The target is the NIF system FeS cluster assembly NifU N-terminal domain-containing protein from Gammaproteobacteria.

Target sequence: MKLLKNKQHDLYNTTVMDLFYRSRYCENNNKLKGVSIECKKSDVATGSILKLICKTENNKISSARYQVYGCPYLMASAEWLCETVQGKSASQLKKLKIMDLMKILSIPTERKSIILILEDVVDGIRLQL

Starting nanobody, numbered sequentially along the chain: QVQLVESGGGLVQAGGSLRLSCAASGNYSSVSRFGWYRQTPGSQRELVATILLFRGDAAGNTNYVDSVKGRFTISGDNAKNTVYLQMSSLKPEDTAVYYCNLKTLDRSTGDILDYWGQGTQVTVSS

In silico complex, binder last:
Amino acid sequence: MKLLKNKQHDLYNTTVMDLFYRSRYCENNNKLKGVSIECKKSDVATGSILKLICKTENNKISSARYQVYGCPYLMASAEWLCETVQGKSASQLKKLKIMDLMKILSIPTERKSIILILEDVVDGIRLQL
Amino acid sequence: QVQLVESGGGLVQAGGSLRLSCAASGNYSSVSRFGWYRQTPGSQRELVATILLFRGDAAGNTNYVDSVKGRFTISGDNAKNTVYLQMSSLKPEDTAVYYCNLKTLDRSTGDILDYWGQGTQVTVSS
């Protein structure tokens, strides 16, 4: 279980805190069964890494897991993303409004690169479906 | 509009090596999926290898069909807008026309656009 330090806890809204501690879709070295597709994006400037691992059935995402290194906004975003993509087809993924996370998670403007990382990873998954 | 040009095919003896190149020109999205496919007469085009590339990054997710794992390596060179297929330990069964494929995203619609090269012949003699 991840534990935020007291100072960091005060910086983040309740939605970030819920997703960060939920960690339902965080990959703990368990491999998904069946056909799996992956997309990993690194951001050198921030040292951030996001890897999305998806199992597909009938051209839809049947399960999704993530591996992440970075700030709590990125970690919460990854958890949200895995929950959101469940059951979605490539055309449904095209319609995702990932930029809305800026408002939902109160992500500060200087951390907008988190949204770009998520968009790239989703697009990378779409190109494999 | 994207154009793909393959090169590097030819005749090689079994056990030998070849390096195929696929040069891409034109504008395509910051994330793109390149693939190598091959086809023999009378058969469907078979996926060989794919690489998912981000503009500005060299590292990408790669996938291979089981019959080429450990023998073929797909890679990208963003400075040259080129992807490669390094083929080693070639077998007569690898004889085929090899095609480069690019899947990218239309910037305005988000639709997947699918581009193909014209192919390059690889012939592996015993």

Every structure and effect on binding described here is a computed prediction, plausible but never measured.

## Round 1: L105P

It seemed that L105P, placed in the starting design, made no real difference to predicted binding. This CDR3 leucine rested against D123 and L127 on a target helix, and proline kept both contacts. Elsewhere, the binder's R107 gained a salt bridge to target E119, while its V31 and R33 lost some packing. The starting design remained the parent, the best design so far and the base for new mutations.

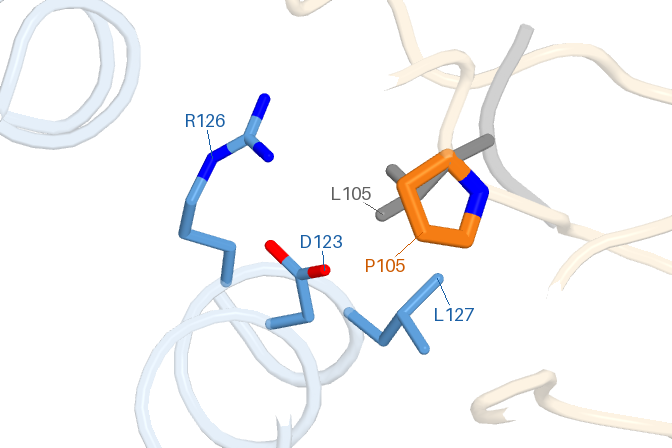
L105P beside target D123, R126 and L127, with the old side chain in gray, the new one in orange and target residues in blue. Throughout, dashed lines are the polar contacts of just the one model drawn; the text goes by what most predictions agree on, which may be fewer bonds.

## Round 2: R33L

The prediction placed R33L above the parent. In CDR1, the arginine had packed against the target's L127 and Q128 and hydrogen-bonded to the L127 backbone. Leucine gave up that bond but kept the packing, which suggests that a compact hydrophobic side chain suited the target leucine better than a long, charged one.

CDR2 changed too: its A59 gained a backbone-to-backbone hydrogen bond with target K40, and its D57 lost a salt bridge to target K41. R33L was carried forward.

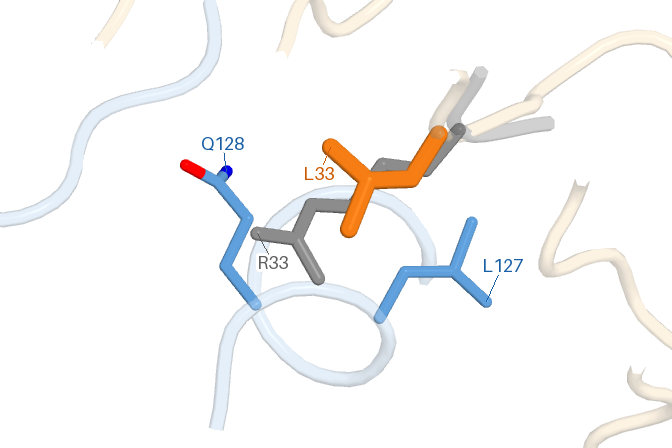
R33L next to target L127 and Q128.

## Round 3: L52H

With L52H in place, predicted binding fell sharply. This CDR2 leucine had touched both C39 on a target strand and G124 on the helix. Histidine kept those contacts, reached target L127, and added hydrogen bonds to target Q128 and the G124 backbone, although the binder's A59 lost its backbone bond. The spot probably favors a nonpolar side chain, and the new bonds may not have repaid the cost of burying a polar ring. The parent kept its leucine.

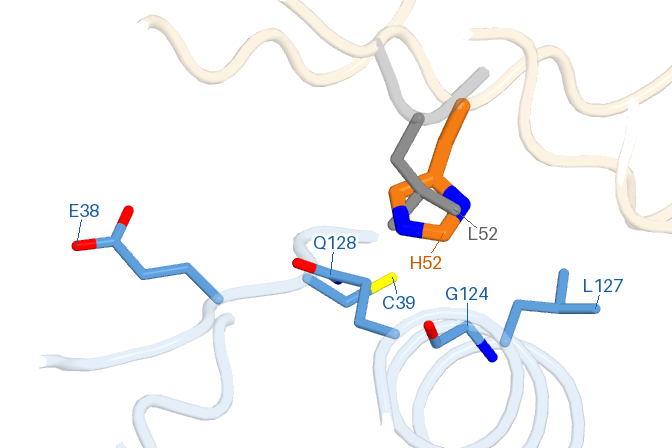
L52H among target E38, C39, G124, L127 and Q128.

## Round 4: K103R

K103R appeared to be inconsequential for modelled binding. The CDR3 lysine only grazed target L127, whereas arginine lay against it and donated a hydrogen bond to its backbone. The extra contact brought no clear benefit, and the mutation was not kept.

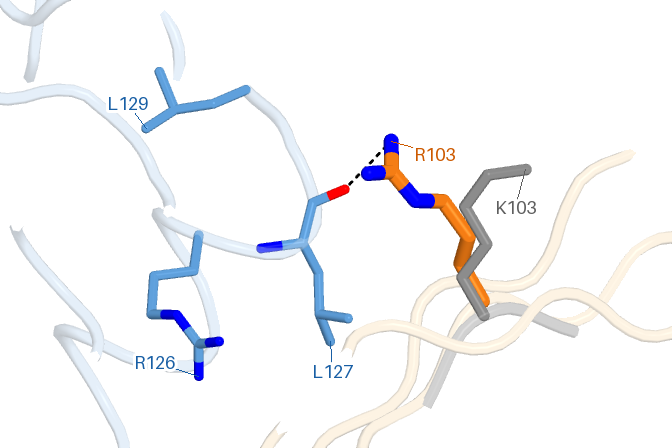
K103R near target R126, L127 and L129.

## Round 5: D57E/L105P

Modelled against the target, D57E/L105P came out ahead of the parent. Neither aspartate nor glutamate at CDR2 position 57 held a lasting target contact, and proline at 105 covered the target's D123 and L127 just as leucine had.

The contacts do not explain the gain. Proline can stiffen a loop, but L105P alone had been neutral in the starting design and D57E was not tried alone, so neither can take the credit. Both went into the new parent.

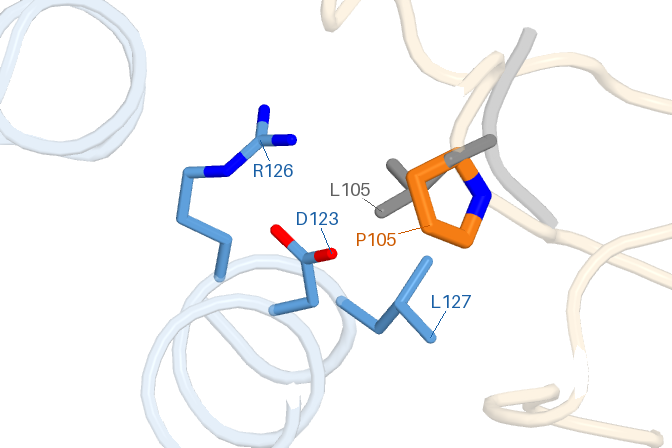
L105P, one mutation of the pair, with target D123, R126 and L127.

## Round 6: P105M

With P105M, expected binding dropped. Methionine kept the proline's contacts with target D123 and L127 and extended to R126, but the binder's V31 lost its hold on D123. A longer, more flexible side chain may have fitted this stretch of helix less neatly and disturbed the neighboring CDR1. Proline stayed.

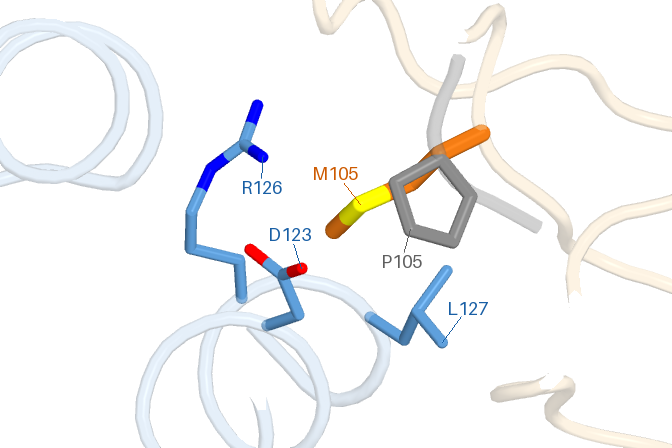
P105M against target D123, R126 and L127.

## Round 7: F54I

Placed in the parent, F54I looked favorable to predicted binding. Both side chains at this CDR2 position packed against the target's K41 and D120. The difference showed up nearby, where the binder's framework residue N61 traded packing on target E38 for hydrogen bonds to the backbone of target S36 and E38.

The smaller isoleucine may have let the binder settle more comfortably along the strand, even though it left the binder's R55 close to the like charge of target K41. F54I joined the parent.

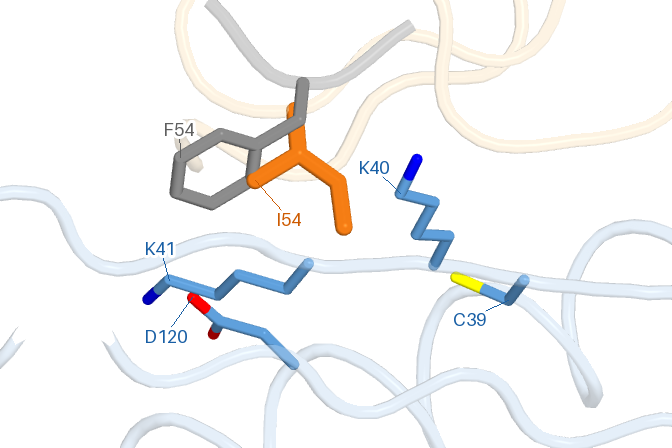
F54I with target C39, K40, K41 and D120.

## Round 8: S30Y/I54F

The calculation put S30Y/I54F below the parent. In CDR1, serine had hardly reached target D120, while tyrosine packed against it and formed a hydrogen bond. However, the binder's adjacent V31 moved off target D120 and D123 and onto L127. Phenylalanine at 54 added a contact with target C39.

Since I54F undid the previous round's gain, it probably contributed to the loss, leaving the tyrosine's own effect unclear. Neither mutation was kept.

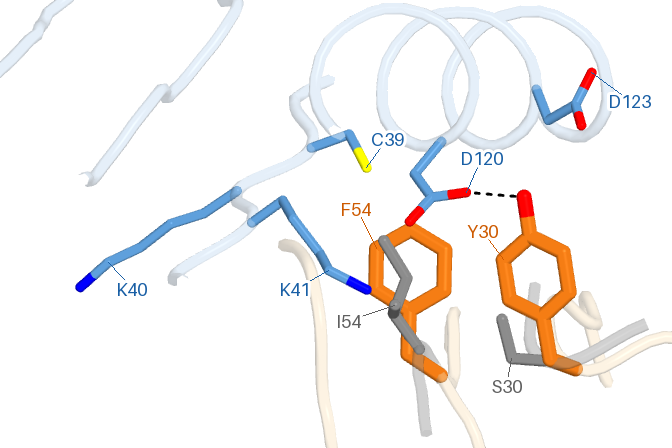
S30Y/I54F alongside target C39, K40, K41, D120 and D123.

## Round 9: R107Y/G110W

With R107Y/G110W in CDR3, computed binding declined steeply. Arginine at 107 had no stable partner, and tyrosine there found a hydrogen bond to target D123. Tryptophan at 110 kept the glycine's backbone bond to target R126 and leaned on target K94.

Across the interface, though, the binder's N61 lost its bonds to target S36 and E38, and its L52 lost contact with target Q128. Fitting two aromatic rings may have shifted the whole binder, but their effects cannot be separated. The parent was unchanged.

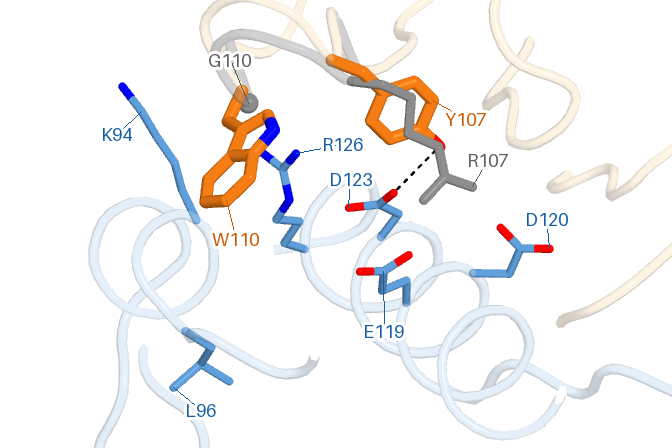
R107Y/G110W with target K94, L96, E119, D120, D123 and R126.

## Round 10: A59L

A59L seemed unfavorable to predicted binding. The backbone of this CDR2 alanine had been hydrogen-bonded to that of target K40, whereas leucine made no persistent contact. The binder's I54 also came away from target K41 and D120, while its E57 picked up target K41 and S42. The larger side chain apparently rearranged the loop, a reminder that even a backbone bond can depend on side-chain size. Alanine was retained.

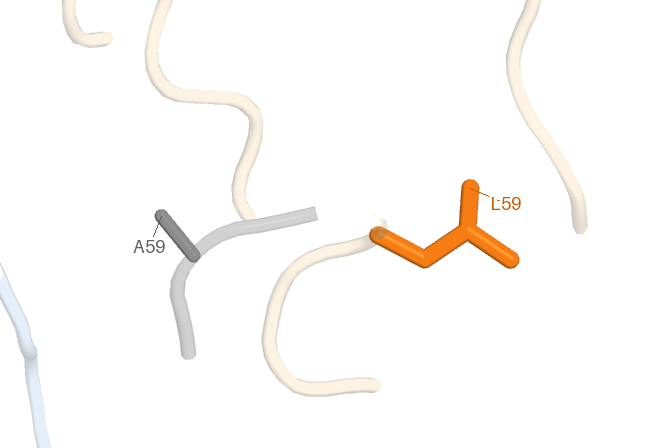
A59L, with the old binder laid onto the new pose and no target residue close enough to draw.

## Round 11: S30A

The prediction ranked S30A level with the parent. The CDR1 serine had only brushed target D120, and alanine had no regular contact, so the hydroxyl was probably contributing little. A new salt bridge between the binder's R55 and target D120 did not tip the balance, and the parent stood.

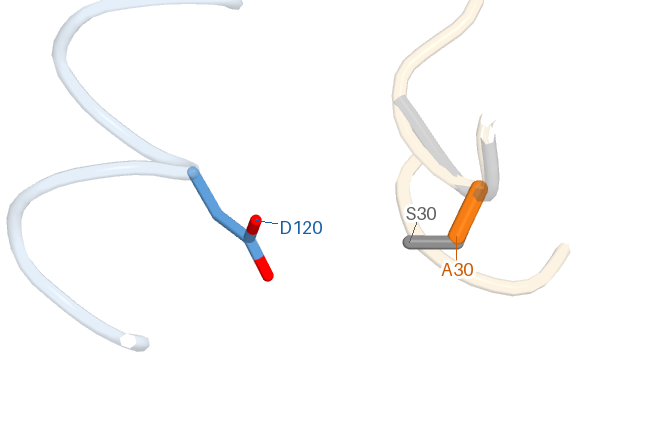
S30A near target D120.

## Round 12: G110K

With G110K in place, modelled binding stayed level. Lysine preserved the CDR3 backbone bond to target R126, packed against target K94 and formed a salt bridge with target D123. That attraction may have been offset by the nearby positive charges or by the cost of pinning down a flexible side chain. Position 110 evidently had room for more than glycine, but the mutation was not adopted.

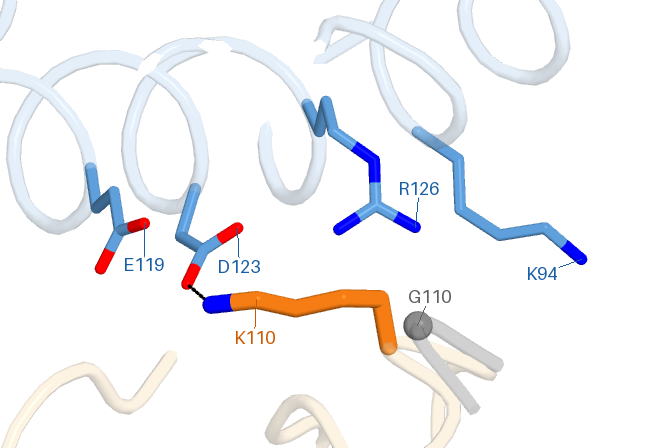
G110K among target K94, E119, D123 and R126.

## Round 13: T109S

T109S appeared to leave expected binding where it was. Threonine and serine at this CDR3 position both made only glancing contact with target K94, so removing a methyl group changed little at the interface. The parent carried on as before.

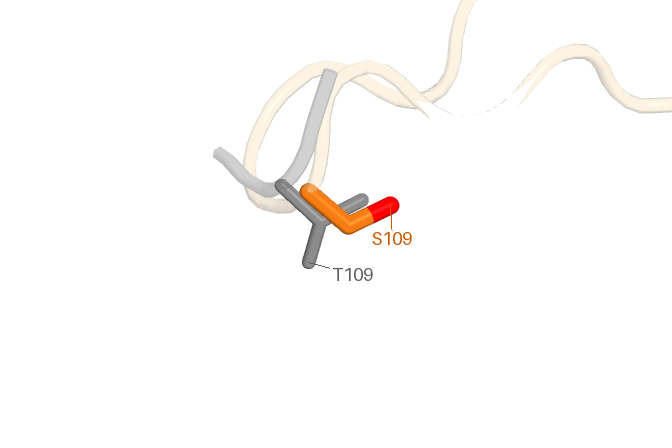
T109S, with no target residue near enough to be shown.

## Round 14: L52G

Evaluated against the target, L52G landed far below the parent in predicted binding. Leucine had spanned the target's C39, G124 and Q128, and glycine held none of them. The binder's nearby I54 also lost its packing on target K41 and D120. Together with the histidine result, this suggests that position 52 needs nonpolar bulk to fill the space between strand and helix and to seat CDR2. The mutation was discarded.

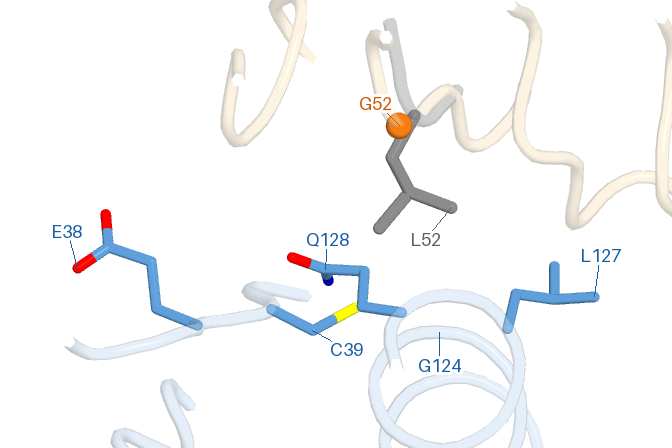
L52G facing target E38, C39, G124, L127 and Q128.

## Round 15: I112D

With I112D, computed binding held steady. The CDR3 isoleucine had packed against target L127, while aspartate formed salt bridges with the target's K94 and R126. In exchange, the binder lost the contact of P105 with L127, the backbone bond of G110 to R126 and the salt bridge of D111 to K94. The new charge pairs seem to have roughly replaced what they displaced, and the parent kept isoleucine.

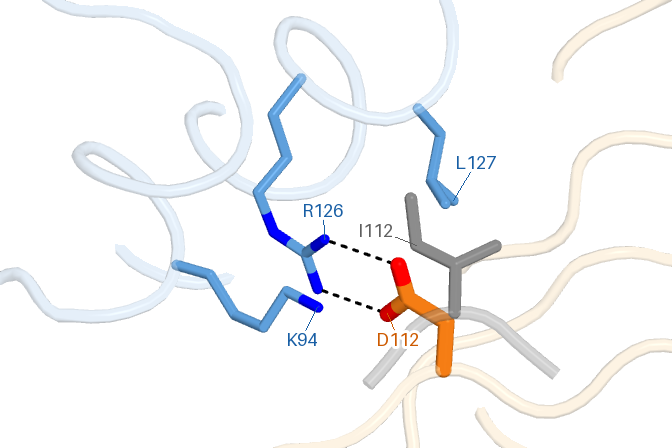
I112D with target K94, R126 and L127.

## Round 16: V31K/T104M

Added to the parent, V31K/T104M seemed to weaken predicted binding. Lysine in CDR1 kept the valine's packing on target D120 and D123 and made salt bridges to both. Position 104 in CDR3 scarcely touched target L127 before or after.

Despite the matched charges, the binder's N61 lost its bonds to the backbone of target S36 and E38, and its L52 slipped off target Q128. Those losses may have outweighed the salt bridges, though neither mutation can be blamed alone. The pair was dropped.

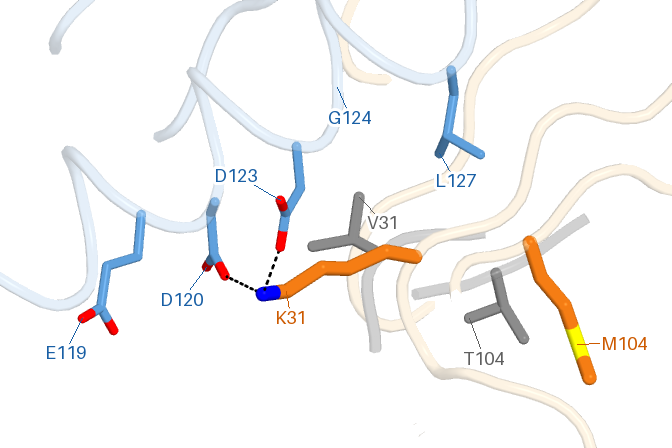
V31K/T104M beside target E119, D120, D123, G124 and L127.

## Round 17: P105Y

The calculation placed P105Y far behind the parent. Tyrosine packed against target D123 and hydrogen-bonded to it, but gave up the proline's contact with target L127. The binder's L52 and N61 also lost their contacts with target Q128. As with methionine, the likely problem was a side chain too long for this close approach to the helix. Proline remained.

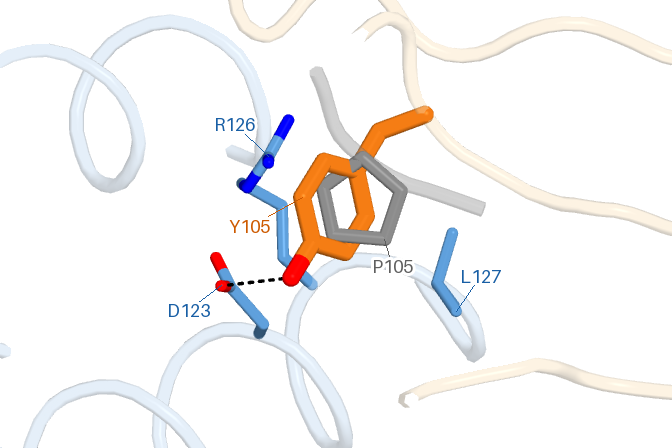
P105Y next to target D123, R126 and L127.

## Round 18: L52S/P105Y

With L52S/P105Y in place, predicted binding fell a long way. In the parent, these two positions had covered the target's C39, D123, G124, L127 and Q128. The double mutant could not be placed reliably on the target, so its contacts are unknown. P105Y had already been very costly alone, and a small, polar serine would probably also suit position 52 poorly. Neither was carried forward.

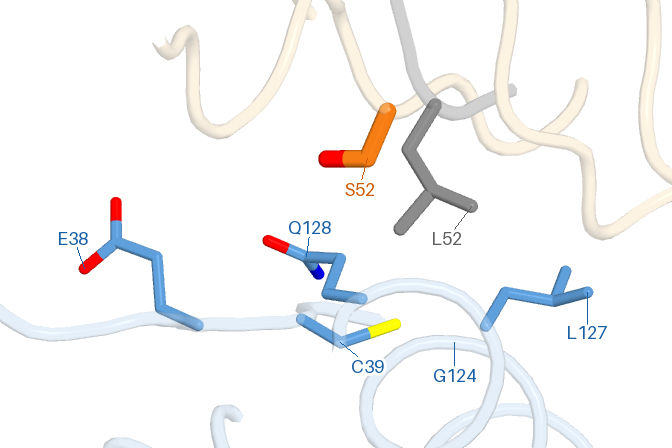
L52S, one mutation of the pair, with target E38, C39, G124, L127 and Q128.

## The resulting design

The best design was the one from round 7, carrying R33L/F54I/D57E/L105P. It was predicted to bind far better than the starting nanobody, and its interface was modelled with confidence.

Final sequence: QVQLVESGGGLVQAGGSLRLSCAASGNYSSVSLFGWYRQTPGSQRELVATILLIRGEAAGNTNYVDSVKGRFTISGDNAKNTVYLQMSSLKPEDTAVYYCNLKTPDRSTGDILDYWGQGTQVTVSS

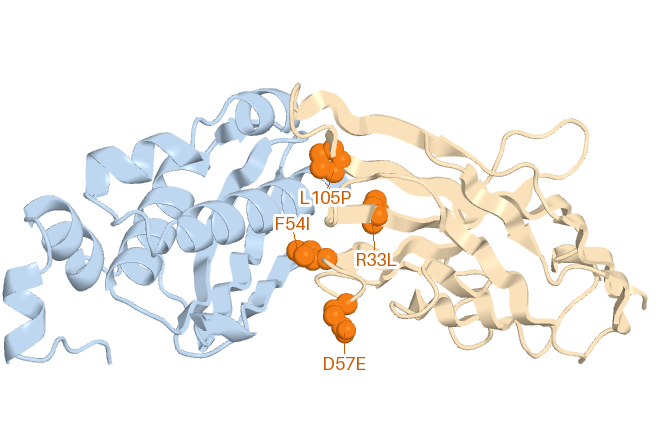
The final complex, with the target in pale blue, the binder in pale orange and the side chains that differ from the start as orange spheres.

## What this target wants

The predictions favor modestly sized, nonpolar side chains against the target's D120–Q128 helix and the strand around C39. The binder's L52 bridges the two and tolerated neither histidine nor glycine. Around it, leucine was preferred to arginine at 33, isoleucine to phenylalanine at 54, and proline to methionine or tyrosine at 105, where leucine had done about as well in the starting design. The binder's V31 and I112 complete the packing, although aspartate was an even trade at 112.

The favored polar contacts mostly involve backbone: binder A59 with target K40, binder N61 with target S36, E38 and Q128, and binder G110 with target R126. A salt bridge from binder D111 to target K94 accompanies them. Position 59 appears best kept small, while 30, 103, 109 and 110 each accepted a substitution without clear gain.

The predictions argue against emptying position 52 or making it polar, and against bulk at 59 or 105. They also give little reason to chase extra salt bridges or side-chain hydrogen bonds, which repeatedly brought no benefit and often came at the expense of existing packing and backbone bonds.